# Mutations in a nanobody designed against ribosome-binding factor A

The target was ribosome-binding factor A from Candidatus Tagabacteria.

Target sequence: MNNHKKERLQSLFQKLISVFLQRANIKDCLITVTHIEFSENLKNVKVFVSIYPEKEENNILKILEKQKSGLKKHLASKTRMKFLPNVNLEIDKGEKNRLRIEELLNK

Starting nanobody, numbered sequentially: QVQLQESGGGLVQAGGSLRLSCAASGNNVRFAVMGWYRQAPGKEREFVASILHSGRTDYADSVKGRFTISRDNAKNTVYLQMNSLKPEDTAVYYCAVSYFAFGRDEDLYDYWGQGTQVTVSS

All structures and outcomes are predictions, and none was tested by experiment.

(1) The first mutant had asparagine in place of CDR3 Phe102, which lay against target Thr34 and hydrogen-bonded through its backbone to target Gln14 and Val33. It ranked far lower than the starting design, which remained the reference. No reliable binding pose emerged, suggesting that a small polar side chain could not replace the ring's packing.

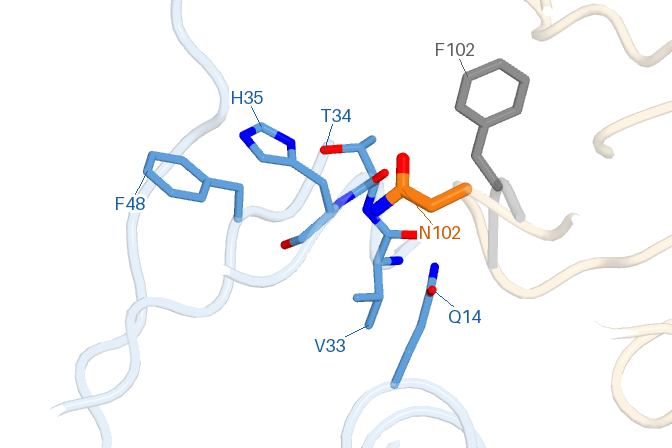
Asparagine in place of Phe102, overlaid on the reference pose, with the old side chain gray, the new one orange and target Gln14, Val33 and Thr34 among the residues in blue. Only one of the repeated predictions is pictured each time, with dashes for its possible hydrogen bonds; the text counts only contacts that most of the models share.

(2) Tyrosine was put in place of CDR3 Leu108, which rested on target Lys15. The mutation was expected to enhance affinity, and this mutant became the reference. Tyr108 kept the contact and added a hydrogen bond to the lysine's backbone. The ring may also have covered this helix better.

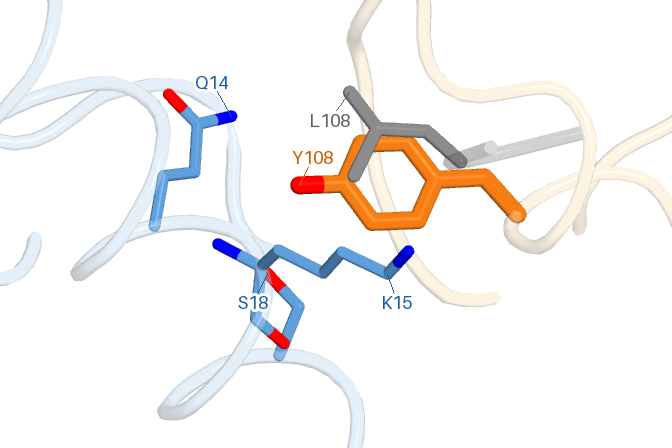
Tyrosine in place of Leu108, with target Gln14, Lys15 and Ser18.

(3) Asparagine replaced CDR1 Arg30, which had no persistent contact with the target. The mutant ranked worse and was dropped. Asn30 made no lasting contact either, leaving the decline unexplained.

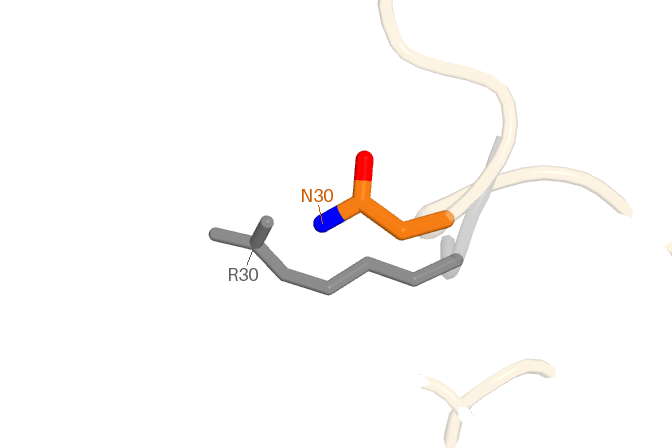
Asparagine in place of Arg30, with no target residue near enough to show.

(4) This mutant had glycine in place of CDR1 Phe31 and leucine in place of Phe100, Ala101 and Tyr108. Phe31 had touched target Tyr52, and Tyr108 target Lys15. Phe100 had covered target Ser18, Val19 and Gln22 while pairing with the Val33 backbone, and Ala101 had grazed target Ser18, Thr32 and Val33. The calculation strongly disfavored the set, which was discarded. No dependable pose was found, possibly because three aromatic contacts were removed together.

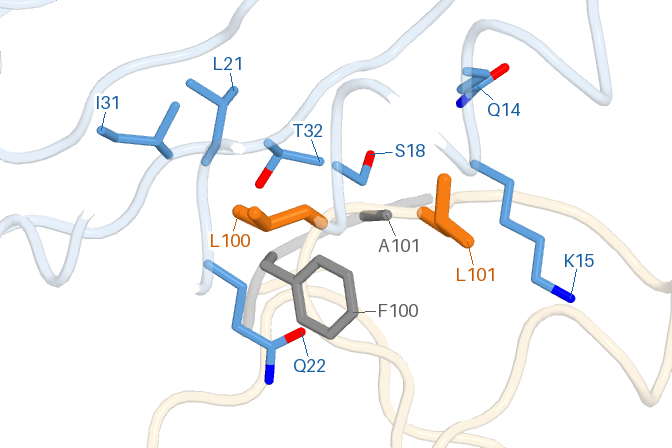
Leucine in place of Phe100 and Ala101, with target Ser18, Gln22 and Thr32.

(5) Serine replaced CDR2 Leu52, which touched target Glu95, and glycine replaced CDR3 Ser98, which had no stable contact. Leucine also replaced Phe100, beside target Gln22, and phenylalanine replaced Tyr108, on target Lys15. The mutant ranked far lower and was not kept. Its placement was uncertain, and no single mutation could be blamed.

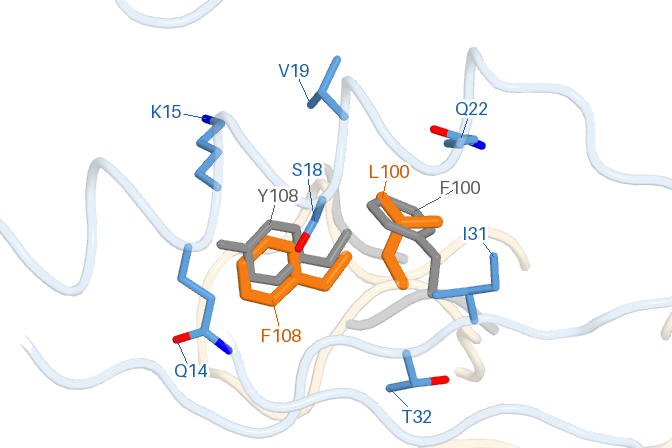
Leucine in place of Phe100 and phenylalanine in place of Tyr108, with target Lys15, Ser18 and Gln22.

(6) Arginine went in place of Leu52, phenylalanine of Tyr99, methionine of Phe102 and leucine of Tyr108. The old residues had contacted, respectively, target Glu95, Leu30 and Thr32, the Gln14/Val33/Thr34 site, and Lys15. The combination was computed to be very unfavorable, and the reference stood. No credible pose formed, perhaps reflecting the loss of the rings at 102 and 108.

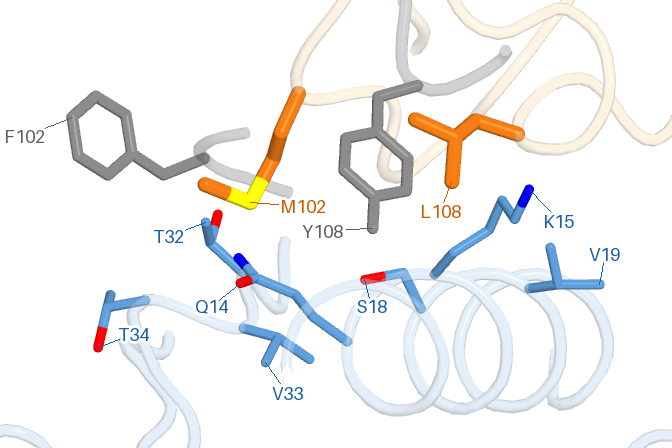
Methionine in place of Phe102 and leucine in place of Tyr108, with target Gln14, Lys15 and Thr34.

(7) Asparagine replaced the noncontacting Arg30, and valine replaced Phe31, which touched target Tyr52. Leucine replaced Tyr99, which met target Leu30 and Thr32, and glycine replaced Phe100, which covered target Ser18, Val19 and Gln22. The mutant ranked better, and all four mutations entered the reference.

Gly100 kept the backbone pairing with target Val33, while binder Leu99 now lay against target Gln22 and hydrogen-bonded to it through its own backbone. Binder Asn30 and His53 reached target Leu30, which Val31 only brushed, and binder Ala32 and Leu52 settled on target Thr32. CDR2 lost some packing on target Glu95, Arg98 and Leu99. Smaller side chains may have let the loops sit closer to the target strand, although no mutation could be credited separately. Asn30 alone had been unfavorable.

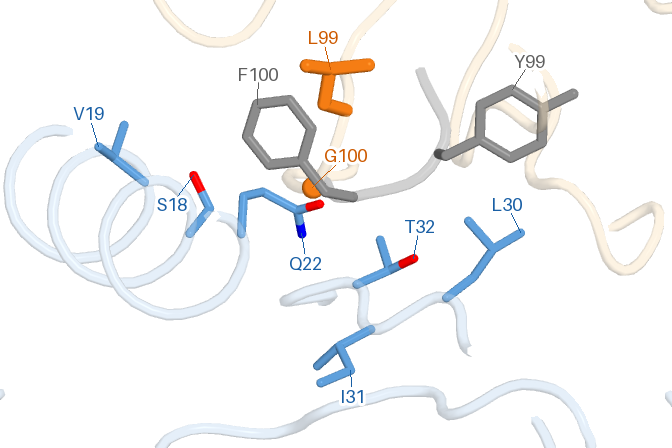
Glycine in place of Phe100 and leucine in place of Tyr99, with target Ser18, Gln22 and Thr32.

(8) Tyrosine replaced CDR2 Arg56, which formed a salt bridge with target Asp92 and touched target Glu95 and Arg98. Isoleucine replaced Phe102, at target Gln14, Val33 and Thr34. The pair was expected to reduce affinity greatly and was rejected. No reliable pose remained, consistent with a need for Phe102, though Tyr56 may have contributed.

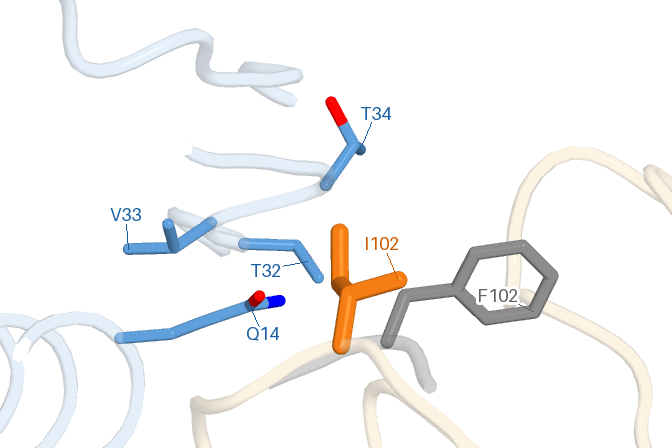
Isoleucine in place of Phe102, overlaid on the reference pose, with target Gln14, Val33 and Thr34.

(9) Serine replaced Arg56, the partner of target Asp92. Phenylalanine replaced Tyr108, which now lay across target Ser11, Gln14 and Lys15 and hydrogen-bonded to Gln14. The calculation favored this mutant, making it the reference. Ser56 gave up the salt bridge but hydrogen-bonded to target Glu95, and Phe108 kept the packing on all three helix residues. Neither the long cation nor the tyrosine hydroxyl appeared essential, but their effects were not separated.

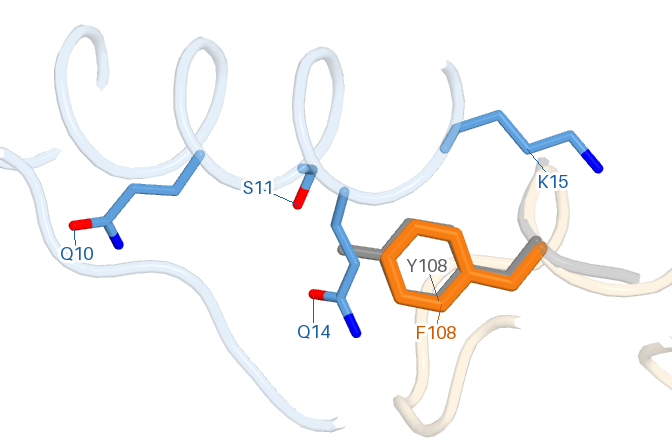
Phenylalanine in place of Tyr108, with target Ser11, Gln14 and Lys15.

(10) Isoleucine replaced Ser56, which hydrogen-bonded to target Glu95, and valine replaced Phe102, against target Thr34. The mutant ranked much worse and was set aside. Ile56 touched target Glu95, Arg98 and Leu99 but could not form the hydrogen bond. Val102 kept the old contacts, while binder Asn30 and Leu52 lost their packing on the target strand. Either the missing hydroxyl or the smaller residue at 102 could have been responsible.

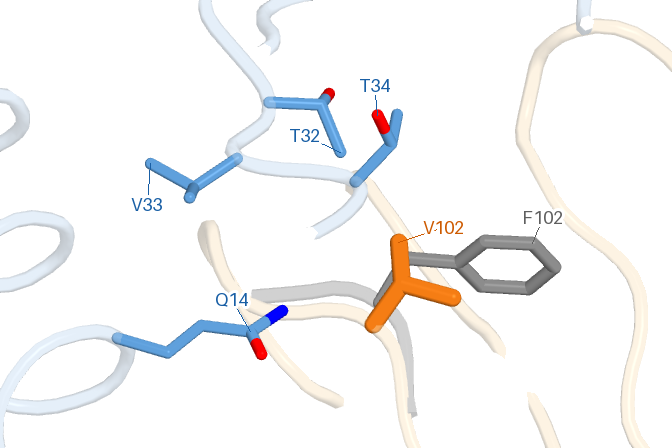
Valine in place of Phe102, with target Gln14, Val33 and Thr34.

(11) Methionine replaced both Asn30, on target Leu30, and CDR2 Ser54, which hydrogen-bonded to target Glu95. Phenylalanine replaced His53, on target Leu30 and Tyr52, and tyrosine replaced Gly100, paired with target Val33. The set was computed to be strongly unfavorable and was not retained.

Both methionines reached target Tyr52, and Tyr100 covered target Ser18 and Gln22. However, the hydrogen bond from position 54 disappeared, as did the packing of binder Leu99 on target Gln22 and the salt bridge from binder Asp110 to target Lys15. The added bulk seemingly displaced more useful interactions.

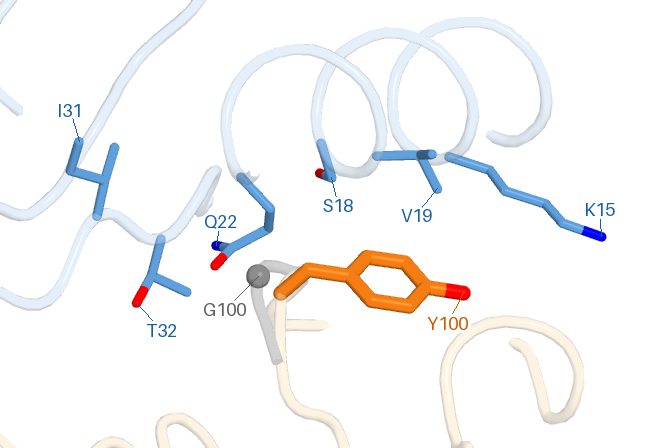
Tyrosine in place of Gly100, with target Ser18, Val19 and Gln22.

(12) Glutamate was put in place of CDR3 Asp107, whose backbone hydrogen-bonded to target Lys15. The ranking was essentially unchanged, and Asp107 was kept. Glu107 made the same bond, which presumably depended little on side-chain length.

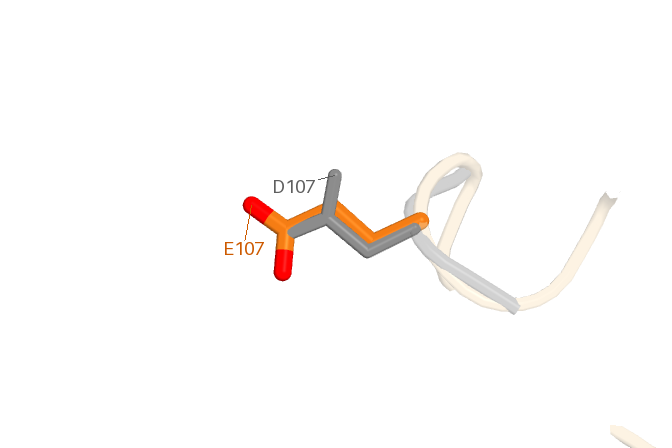
Glutamate in place of Asp107, with no target residue near enough to show.

(13) Proline replaced Phe102, whose backbone bonded to target Gln14 and Val33. A large reduction in affinity was predicted, so the reference stood. Pro102 kept the Gln14 bond and touched target Thr34 but lost the pairing with Val33, probably because proline has no amide hydrogen to donate. Binder Asp107 also took over the salt bridge to target Lys15 from Asp110.

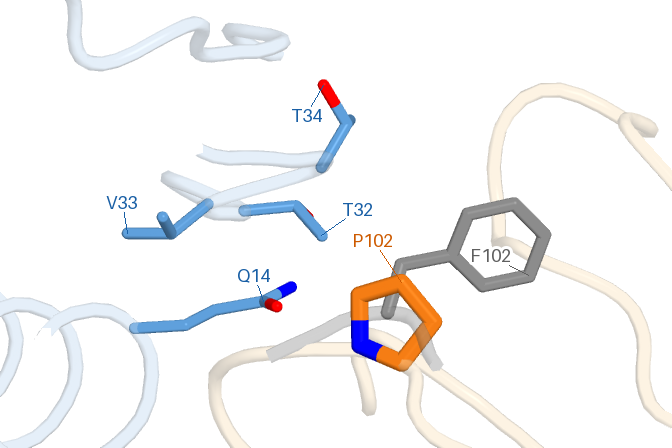
Proline in place of Phe102, with target Gln14, Val33 and Thr34.

(14) Glycine replaced CDR3 Asp110, the salt-bridge partner of target Lys15. The mutant ranked far lower and was discarded. Gly110 made no lasting contact. Despite new contacts elsewhere, binder Asp107 lost its bond to target Lys15 and binder Leu99 its packing on target Gln22. The carboxylate probably helped position the loop, which a flexible glycine may have loosened further.

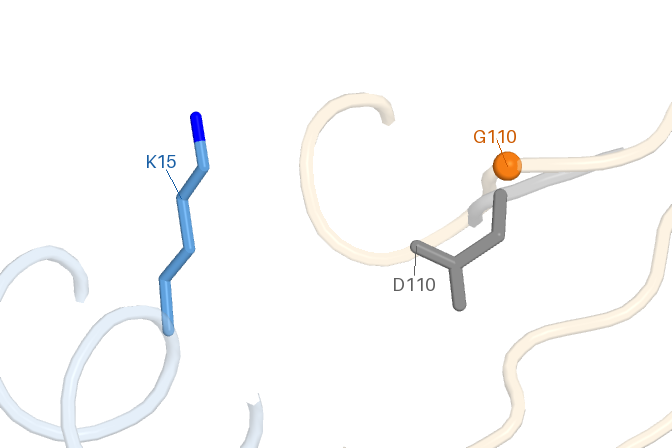
Glycine in place of Asp110, with target Lys15.

(15) In CDR3, valine replaced Ala101, which grazed target Gln14, Ser18, Thr32 and Val33, and glycine replaced Asp105, which grazed target Ser11. The calculation heavily disfavored the pair, and neither was kept. No convincing pose was obtained. Valine may have crowded the space between helix and strand, or glycine may have destabilized the loop.

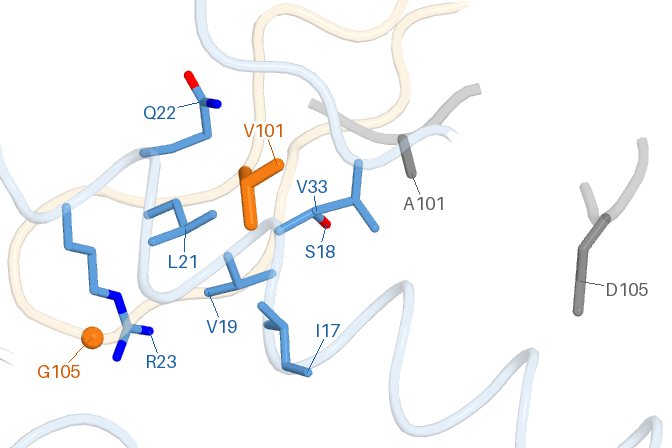
Valine in place of Ala101 and glycine in place of Asp105, overlaid on the reference pose, with target Ser18, Gln22 and Val33.

(16) Glycine replaced Leu52, on target Thr32, and phenylalanine replaced CDR2 Gly55, which brushed target Leu99. Valine replaced Ala101, near target Ser18, and glutamate replaced Asp107, bonded to target Lys15. The mutant ranked much worse and was dropped. It had no well-defined pose. Glu107 alone had been neutral, which pointed toward the other mutations.

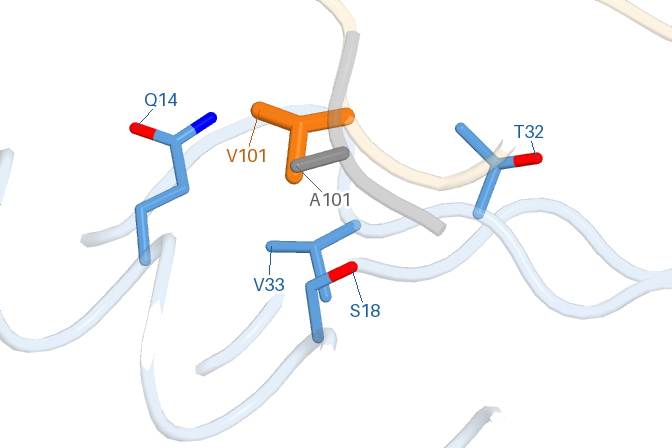
Valine in place of Ala101, with target Gln14, Ser18, Thr32 and Val33.

(17) Leucine was put in place of Phe102, at target Gln14, Val33 and Thr34. The mutation was computed to be unfavorable, and phenylalanine stayed. Leu102 preserved both backbone bonds and the Thr34 contact, and cost less than asparagine or proline had. A large hydrophobic side chain apparently substituted in part, with the flat ring fitting better.

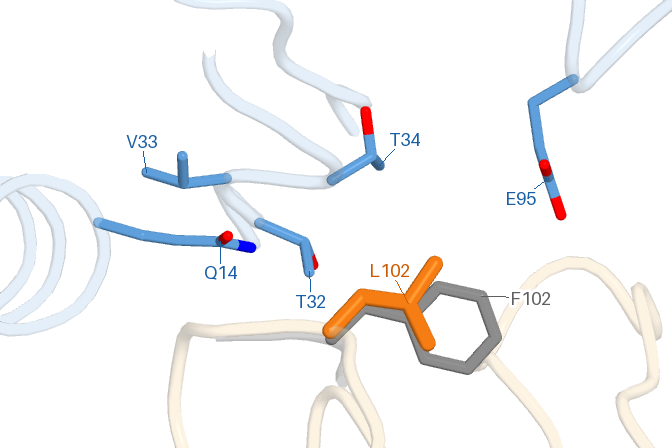
Leucine in place of Phe102, with target Gln14, Val33, Thr34 and Glu95.

(18) Serine replaced Leu52, on target Thr32, as well as Gly55 and Asp105, which brushed target Leu99 and Ser11, respectively. Isoleucine replaced Phe108, on target Ser11, Gln14 and Lys15. The mutant ranked far lower and was rejected. No trustworthy pose emerged, possibly because packing on both strand and helix was weakened.

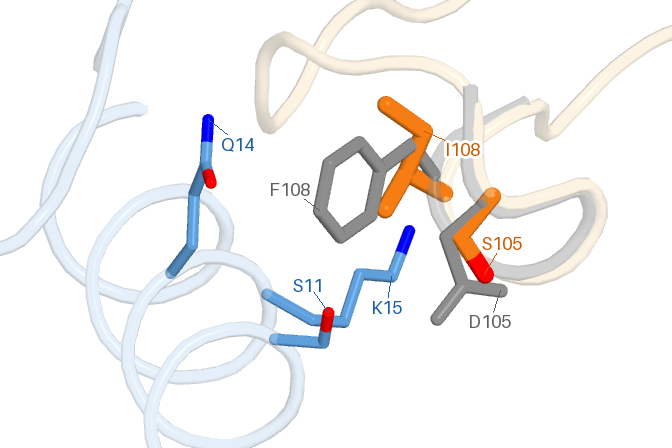
Isoleucine in place of Phe108 and serine in place of Asp105, overlaid on the reference pose, with target Ser11, Gln14 and Lys15.

Mutant 9 was the best design overall and ranked far higher than the start, with a confidently predicted interface. It carried asparagine in place of Arg30, valine of Phe31, serine of Arg56, leucine of Tyr99, glycine of Phe100 and phenylalanine of Leu108.

Final sequence: QVQLQESGGGLVQAGGSLRLSCAASGNNVNVAVMGWYRQAPGKEREFVASILHSGSTDYADSVKGRFTISRDNAKNTVYLQMNSLKPEDTAVYYCAVSLGAFGRDEDFYDYWGQGTQVTVSS

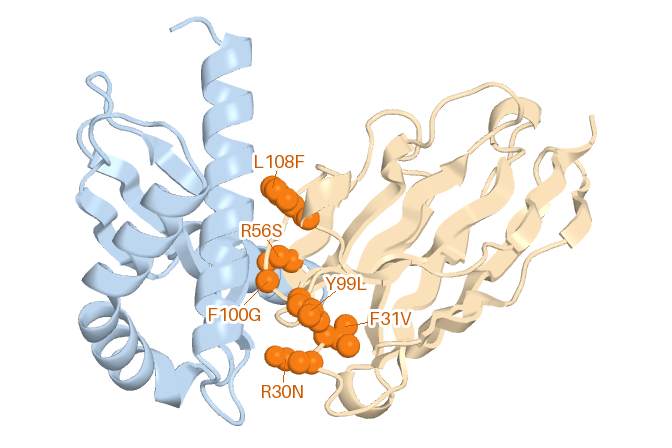
The final complex, with the target pale blue, the nanobody pale orange and the side chains that differ from the start as orange spheres.

The predictions favored a CDR3 that paired its backbone, at positions 100 and 102, with target Val33 and laid phenylalanine at 102 against target Thr34. On the target's Ser11–Lys15 helix, they favored an aromatic ring at binder position 108 and a carboxylate at 110 to meet Lys15. Support for the other preferences came only from combined mutations: leucine at 99 against target Gln22, small residues at 100 and 101, leucine at 52 on target Thr32, and serines at 54 and 56 to hydrogen-bond with target Glu95.

The calculations argued against replacing Phe102, especially with a small polar residue or proline, and against removing Asp110. Combinations that added bulk at 101 or across CDR2 were also disfavored, even when, as in mutant 11, they created new contacts.